# Mutations in a minibinder against an ESAT-6-like protein

The target is an ESAT-6-like protein from Bacillota.

Target sequence: MSQIRMTPQELYDGATFISNTAQELENQLNALKQRVDTVTNNWEGAAQSSFVISFEELYKLFKEQFPPTVEGIAQQMQGAAQAIEQTDAELAKSFS

Starting binder sequence: SFETLISILERVLSKLQKLIDQVEAAVENGLDSLSDELDFLKSVYRKVDKFLGQVQDIAEAMQ

Structure prediction before any mutation:
Amino acid sequence: MSQIRMTPQELYDGATFISNTAQELENQLNALKQRVDTVTNNWEGAAQSSFVISFEELYKLFKEQFPPTVEGIAQQMQGAAQAIEQTDAELAKSFS
Amino acid sequence: SFETLISILERVLSKLQKLIDQVEAAVENGLDSLSDELDFLKSVYRKVDKFLGQVQDIAEAMQ
């Protein structure tokens, strides 16, 4: 095991990674929403209605809950990195 | 919290699987015009699944 906990730099990089990847997934969901029009144009009746309802449930879940959760995690990782840096700085000062 | 994000991603995967199953049934019943949409849905599923694994790895590393 080469690593037991993350360094401050790894935490900052992880926060950036999570934020960037979340934005990419949001772009993919927006592309999927545009493709829903293709489904609705080529597929009629009860099966089409069921698909649209299921997609709207997915879209609502993703658009309402995902972005604030991602932001909270990115802030948590940045805060953890800052806390480690503050502890290290205080220890260095106590040795001088 | 990481647990909240993991729960959201797991729910997204479940709903994507339901959409995939619905479109697979349509393609099997002759709606071949939806084959590209099926492939795209599967691509989105794989990307979300990969992100879930990466989030789980990060959450464990922060223990």
């Amino acid at each position: 095991m080469s690593q037991i906990r993350m360094t401050p730099q790894e935490l900052y990089d992880g926060a950036t990674f999570i934020s960037n990847t979340a934005q990419e997934l949001e772009n993919q969901l927006n592309a999927l929403k545009q493709r829903v029009d293709t489904v609705t144009n080529n597929w009629e009746g009860a099966a089409q209605s069921s698909f649209v309802i299921s997609f709207e449930e997915l879209y609502k879940l993703f658009k309402e809950q995902f972005p604030p959760t991602v932001e909270g995690i990115a802030q948590q990782m940045q805060g953890a990195a800052q806390a480690i840096e503050q502890t290290d700085a205080e220890l260095a000062k106590s040795f001088s | 919290s990481f647990e909240t994000l993991i729960s959201i991603l797991e729910r997204v995967l479940s709903k994507l699987q339901k959409l995939i199953d619905q479109v697979e049934a349509a393609v099997e019943n002759g709606l071949d015009s939806l084959s590209d949409e099926l492939d795209f849905l599967k691509s989105v599923y794989r990307k979300v699944d990969k992100f879930l694994g990466q989030v789980q790895d990060i959450a464990e590393a922060m223990q």

All structures and binding changes described here are computational predictions, not laboratory measurements.

## Round 1: A26M

In predicted binding, A26M loses to the starting design, which remains the template. Binder A26, in helix 1, rests against target W43. Methionine keeps this contact and reaches target A47, but the binder shifts and its loop residue L31 leaves W43. In this template, the longer side chain may fit only by displacing its surroundings.

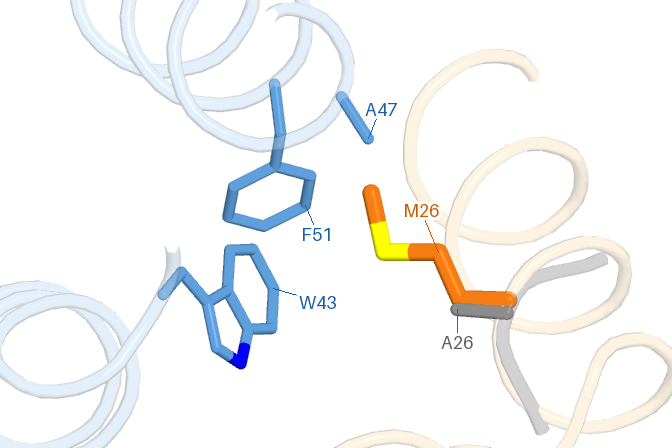
Binder mutation A26M, with the old side chain in gray, the new one in orange and target W43, A47 and F51 in blue. Only one of the repeated predictions is pictured each time, with dashes for its possible hydrogen bonds; some don't hold up in repeat predictions, and the text doesn't count them.

## Round 2: L5P and S33F

The L5P and S33F substitutions sharply reduce predicted affinity and are discarded. Binder L5, in helix 1, lies against target F66, T69 and I73, whereas binder S33, in the loop, has no stable partner. The variant cannot be placed reliably on the target. Proline plausibly disrupts both the helix and its hydrophobic packing, although neither mutation is tested alone.

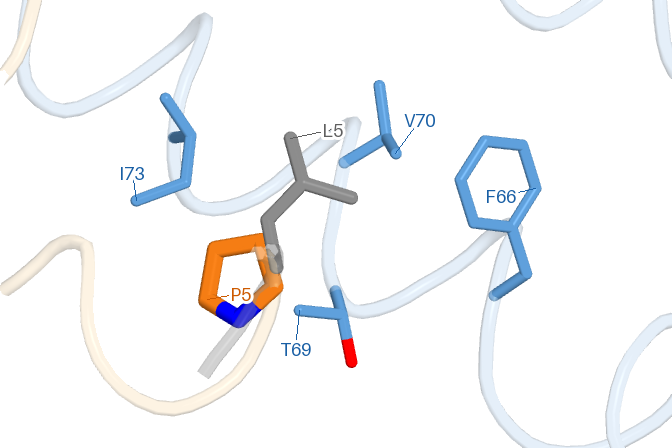
Binder mutation L5P with target F66, T69, V70 and I73.

## Round 3: V44I

For modelled binding, V44I is beneficial, and the variant becomes the template. Binder V44, in helix 2, only grazes target Q28, while isoleucine sits against both Q28 and target L32. The extra carbon probably fills a gap at the interface while preserving the branched, nonpolar character of the side chain.

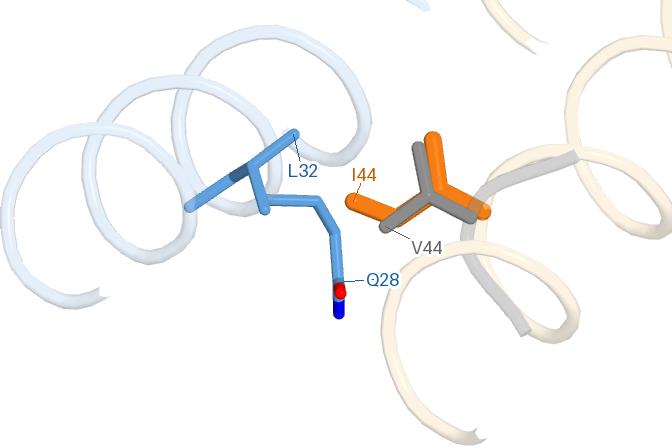
Binder mutation V44I with target Q28 and L32.

## Round 4: S33E and L41I

Against the template, S33E with L41I has the advantage in predicted binding, and both are carried forward. Binder loop position 33 makes no consistent target contact before or after. In helix 2, binder I41 retains the leucine's contact with target L32 and adds target F51. This broader hydrophobic packing could explain the gain, but a contribution from the loop charge cannot be excluded.

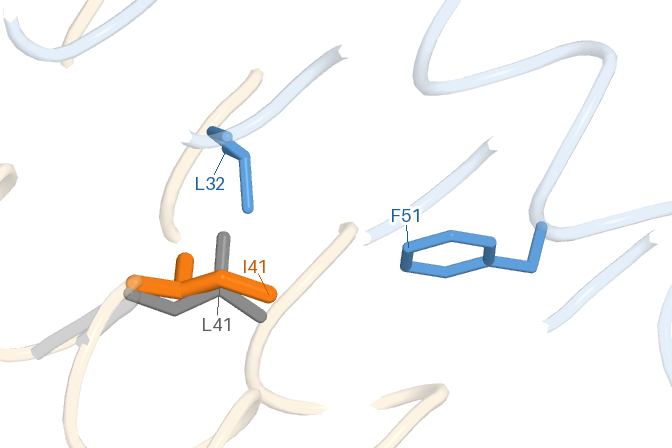
Binder mutation L41I with target L32 and F51.

## Round 5: F51Q

The F51Q substitution greatly reduces computed affinity, so the template stands. The ring of binder F51, in helix 2, occupies a largely hydrophobic patch formed by target F17, I18, T21, L25 and F66. Glutamine retains only T21 and L25, which suggests that a smaller, polar side chain cannot cover this surface as an aromatic ring does.

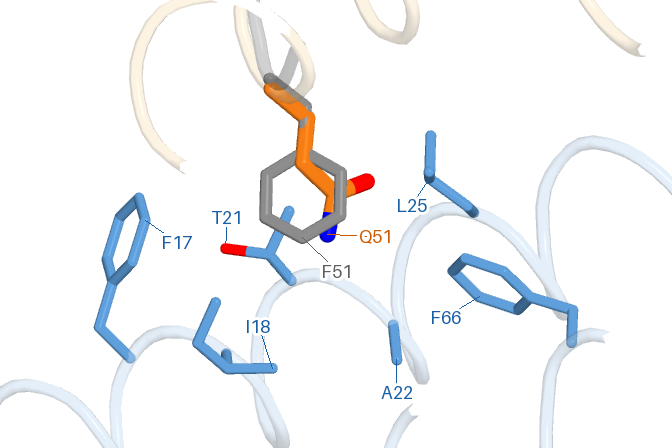
Binder mutation F51Q with target F17, I18, T21, L25 and F66.

## Round 6: L19H

For predicted binding, L19H is harmful and is not kept. Leucine and histidine at this helix 1 position both contact target F51, S54 and F55. Elsewhere in the helix, however, binder R11 loses its hydrogen bond to target Q65, and binder V12 and K15 separate from target L61. The polar imidazole may sit poorly among the target's phenylalanines and disturb the seating of the helix.

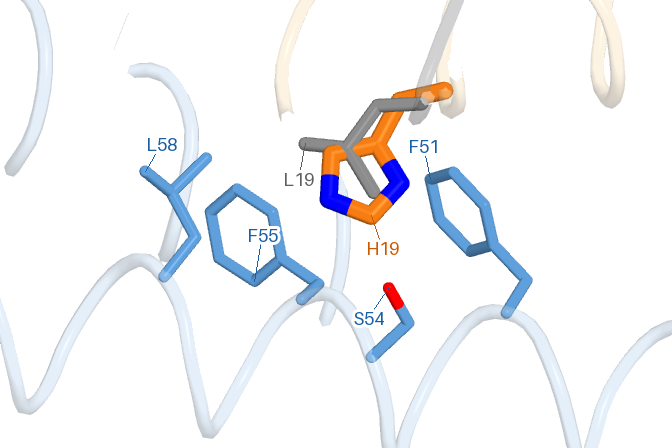
Binder mutation L19H with target F51, S54, F55 and L58.

## Round 7: F40Q

Between F40Q and the template, modelled binding favors the template by a wide margin. Binder F40, in helix 2, covers target Q28, A31, L32 and R35. With glutamine, no dependable binding arrangement emerges. The ring probably anchors the helix against the nonpolar side chains and the aliphatic stems of the polar ones, and it is retained.

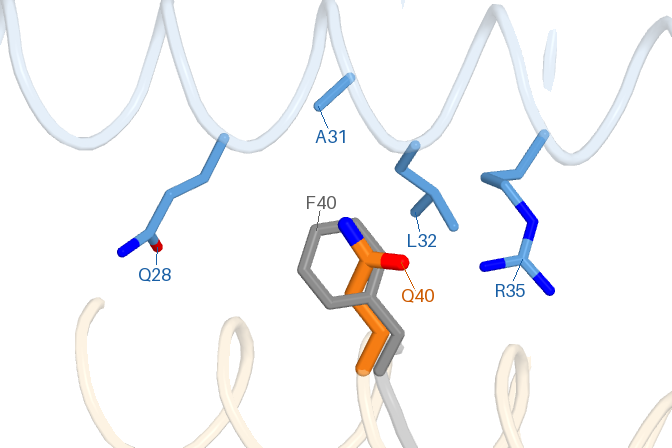
Binder mutation F40Q with target Q28, A31, L32 and R35.

## Round 8: D32E and E33H

Together, D32E and E33H strongly reduce predicted affinity and are dropped. Neither binder loop residue has a persistent target partner in the template. Binder E32 still has none, but the variant docks differently, with binder H33 hydrogen bonding to target Q76. That bond belongs to a rearranged complex and does not reinforce the original interface. The contacts leave the cause of the rearrangement unclear.

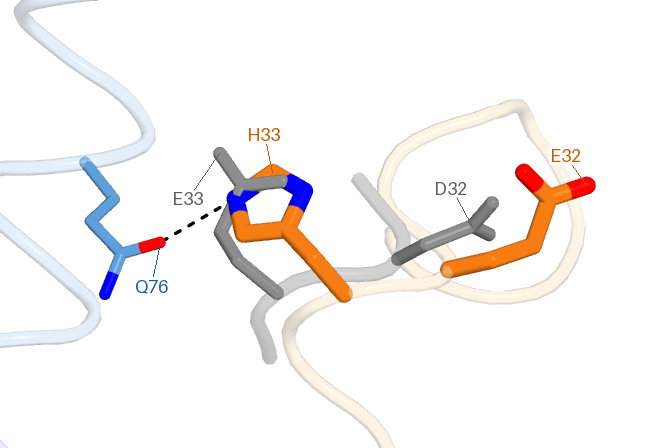
Binder mutations E33H and D32E with target Q76, the old binder being superimposed on the new pose.

## Round 9: L31D

L31D is beneficial for computed binding and enters the template. Binder L31, in the loop, lies against target W43, which aspartate scarcely reaches. Meanwhile, binder K15 gains packing against target E57. These small changes do not readily explain the improvement. Aspartate is common in turns and might favor a suitable loop conformation.

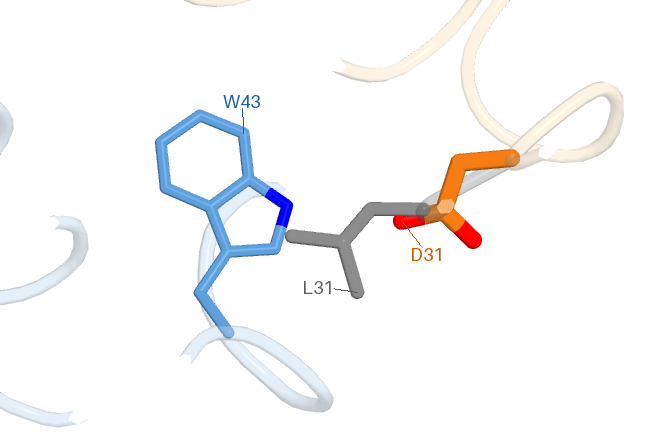
Binder mutation L31D with target W43.

## Round 10: R11M and I58L

R11M with I58L roughly ties the template in predicted binding, and neither is adopted. In helix 1, binder M11 keeps the arginine's contact with target L61 but lacks its hydrogen bond to target Q65. In helix 2, binder L58 stays against target I18 and M77 while trading target F17 for M6. The changes may be individually minor or may offset each other.

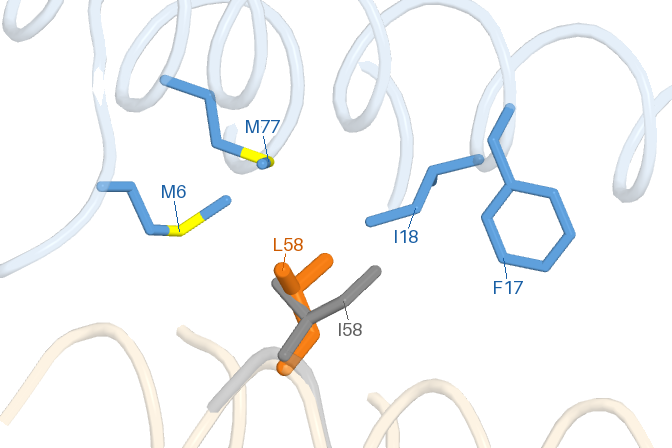
Binder mutation I58L with target M6, F17, I18 and M77.

## Round 11: K15M and F51E

The K15M and F51E substitutions severely reduce modelled affinity and are rejected. Binder K15, in helix 1, forms a salt bridge with target E57 and lies along target L58 and L61; methionine instead meets target F51, S54, F55 and L58. Glutamate at binder position 51 exchanges all the ring's packing for a hydrogen bond to target T21. Other helix 1 contacts also reorganize, with binder R11 leaving target L61 and Q65. A charge in the hydrophobic patch is a likely cause, consistent with F51Q, although the lost salt bridge may contribute.

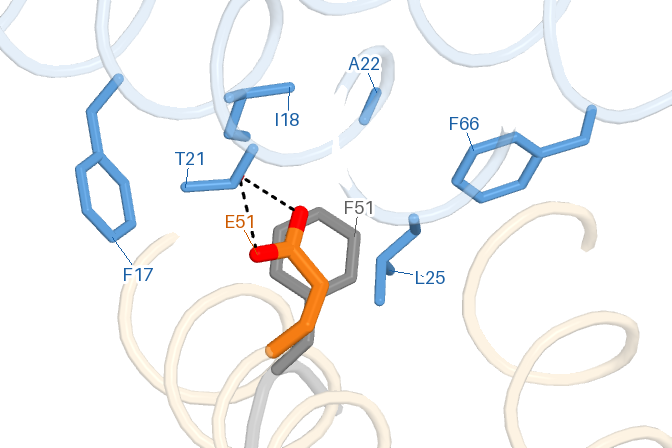
Binder mutation F51E with target F17, I18, T21, L25 and F66.

## Round 12: Q54E

For predicted binding, Q54E is essentially inconsequential, and the template is unchanged. Glutamine and glutamate at this helix 2 position both lean on target F17. Their similar shapes appear to preserve the contact, and the tolerance of a charge suggests a partly solvent-exposed site.

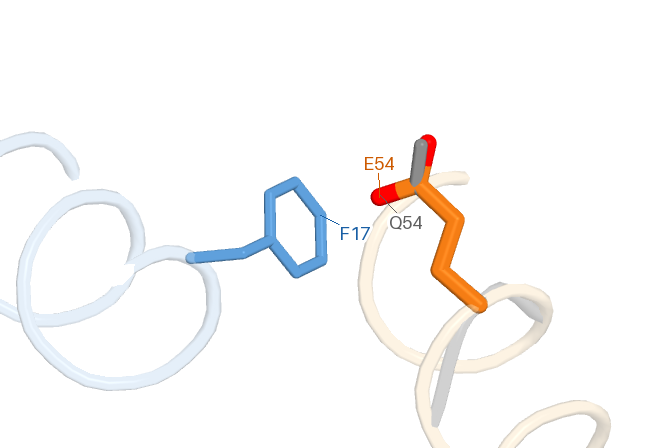
Binder mutation Q54E with target F17.

## Round 13: T4E and E37F

Compared with the template, T4E with E37F is about even in computed binding and is not retained. Binder T4, in helix 1, rests on target T69, which glutamate only brushes. In helix 2, binder E37 contacts target V39 and forms a salt bridge with target R35. Phenylalanine sacrifices the bridge but spreads over target L32, R35, V36, V39 and F51. Binder I41 loses target L32, and binder K15 loses packing against target E57, so the new contacts may merely compensate for old ones.

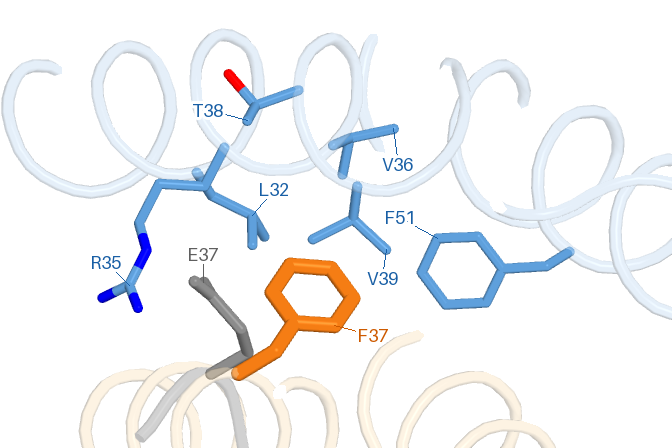
Binder mutation E37F with target L32, R35, V36, V39 and F51.

## Round 14: E37D and I41Y

The E37D and I41Y substitutions are about neutral for predicted affinity, leaving the template in place. Binder D37 preserves the salt bridge to target R35 and the contact with target V39. Binder Y41 keeps target L32 and F51 and also reaches F55. However, binder Q22 loses its hydrogen bond to target S50, and binder F40 leaves target R35. The larger ring seems to be accommodated at some cost elsewhere.

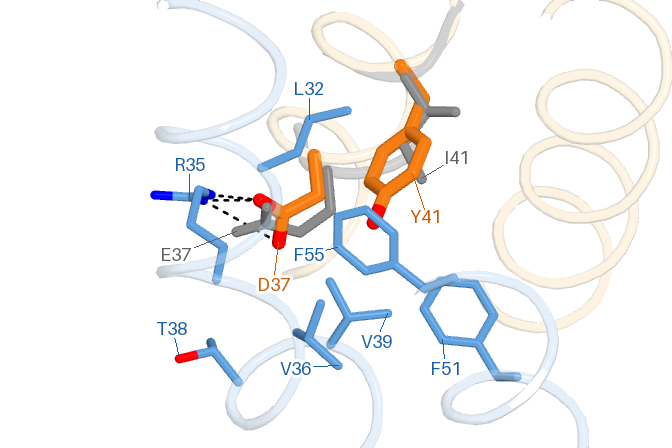
Binder mutations I41Y and E37D with target L32, R35, V39, F51 and F55.

## Round 15: R11K and E37Y

For modelled binding, R11K with E37Y makes little difference, and the pair is set aside. Binder K11 lacks the arginine's hydrogen bond to target Q65 and hardly reaches target L61. Binder Y37, like F37, replaces the salt bridge with packing across target L32, R35, V36, V39 and F51, and binder K15 again loses packing against target E57. Aromatic coverage and charge pairing may be comparable options at position 37.

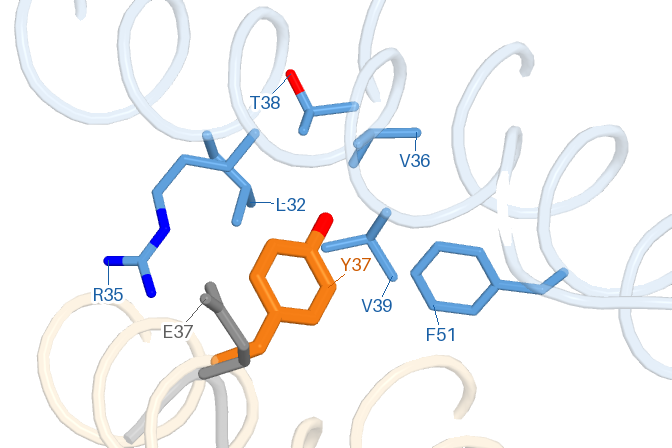
Binder mutation E37Y with target L32, R35, V36, V39 and F51.

## Round 16: R11I and Q54F

R11I with Q54F versus the template is a near tie in predicted binding, so the template stays. Binder I11 contacts target L61 without bonding to target Q65, and binder F54 adds target I18 to the existing F17 contact. Gains elsewhere include a salt bridge from binder K47 to target E24, while losses include binder F51 on target F17 and binder I8 on target F66. The interface appears to be redistributed with no net benefit.

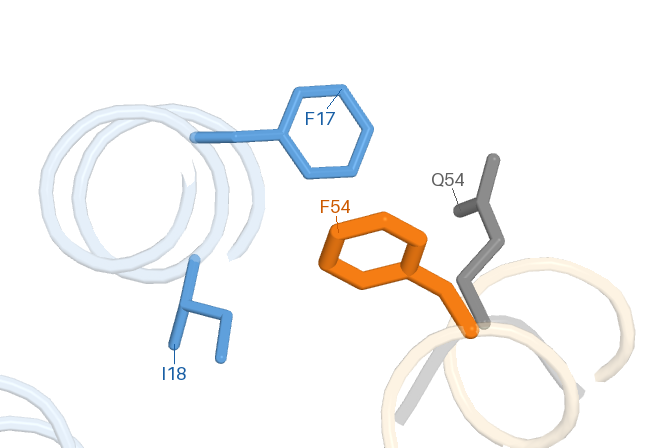
Binder mutation Q54F with target F17 and I18.

## Round 17: F51Y and Q54M

The F51Y and Q54M substitutions leave computed affinity about the same and are not carried forward. Binder Y51 keeps target I18, T21, L25 and F66, exchanges F17 for A22, and hydrogen bonds to the I18 backbone. Binder M54 remains on target F17, while binder Q22 loses target S50 and F51. The contrast with the glutamine and glutamate variants suggests that the ring is what matters at binder position 51.

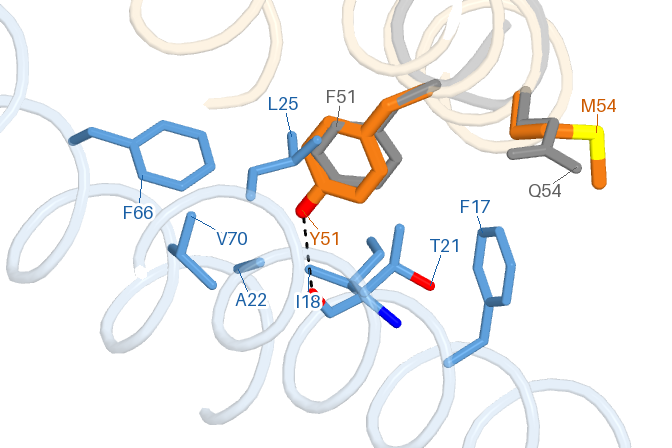
Binder mutations F51Y and Q54M with target F17, I18, T21, A22, L25 and F66.

## Round 18: V12I and A26M

For predicted binding, V12I with A26M is beneficial, and both are kept. In helix 1, binder I12 adds target F66 to the valine's partners, target L58, L61 and F62. Binder M26 extends from target W43 to A47 and F51. Binder L19 gains target L58, binder L34 gains target F51, and binder E33 hydrogen bonds to target W43, although binder E37 leaves target V39. Fuller hydrophobic packing plausibly underlies the gain. Because A26M alone is unfavorable in round 1, either V12I outweighs its cost or the altered background accommodates methionine better.

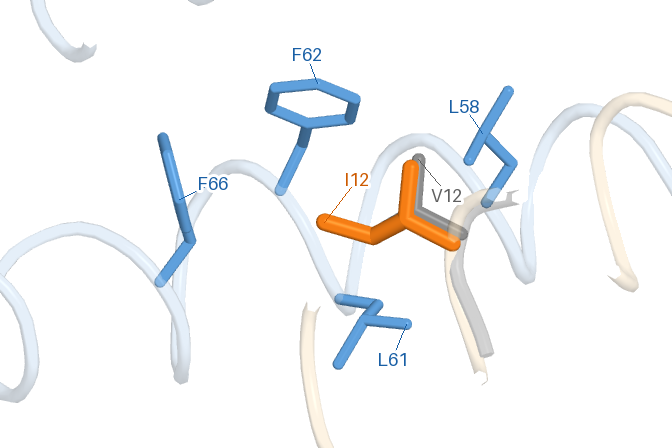
Binder mutation V12I with target L58, L61, F62 and F66.

## Final design

The round 18 variant is the best overall. It carries V12I, A26M, L31D, S33E, L41I and V44I, has a confidently modelled interface, and is predicted to bind far better than the starting design.

Final binder sequence: SFETLISILERILSKLQKLIDQVEAMVENGDDELSDELDFIKSIYRKVDKFLGQVQDIAEAMQ

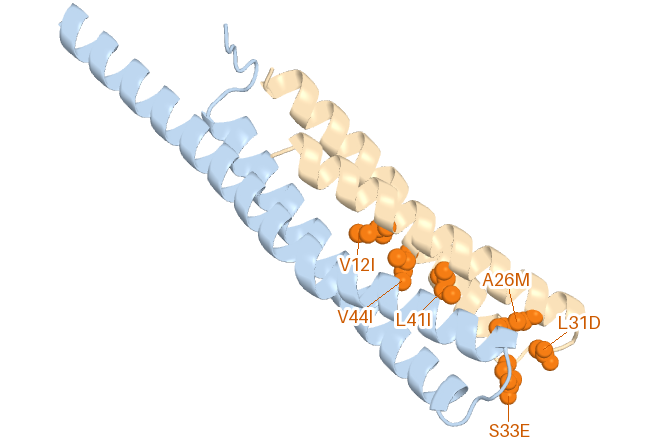
The final complex, with the target in pale blue, the binder in pale orange and side chains that differ from the start as orange spheres.

## What the predictions favor

The predictions favor a pair of helices presenting a continuous hydrophobic face. On helix 1, binder L5, I8, I12 and L19 supply aliphatic packing along the target surface from F51 to I73. On helix 2, aromatic rings appear central: binder F40 against target A31, L32 and R35, and phenylalanine or tyrosine at binder position 51 against target I18, L25 and F66. Modest aliphatic adjustments accompany most gains. Isoleucine is favored at binder position 44 on its own, and at positions 12 and 41 as part of paired mutations.

Polar positions are more permissive. Binder K15 and E37 pair with target E57 and R35, respectively, yet variants with acidic or aromatic residues at binder position 37 fare similarly, and binder positions 11 and 54 tolerate varied side chains. The favored binder loop is acidic, with D31, D32 and E33.

The predictions disfavor replacing binder F40 or F51 with nonaromatic polar residues and placing histidine at binder position 19. Proline in helix 1 and the D32E and E33H combination also appear best avoided, although this evidence comes from double mutants. Methionine at binder position 26 has to be judged in context, and extra contacts from a larger side chain often bring no predicted gain when others are lost elsewhere.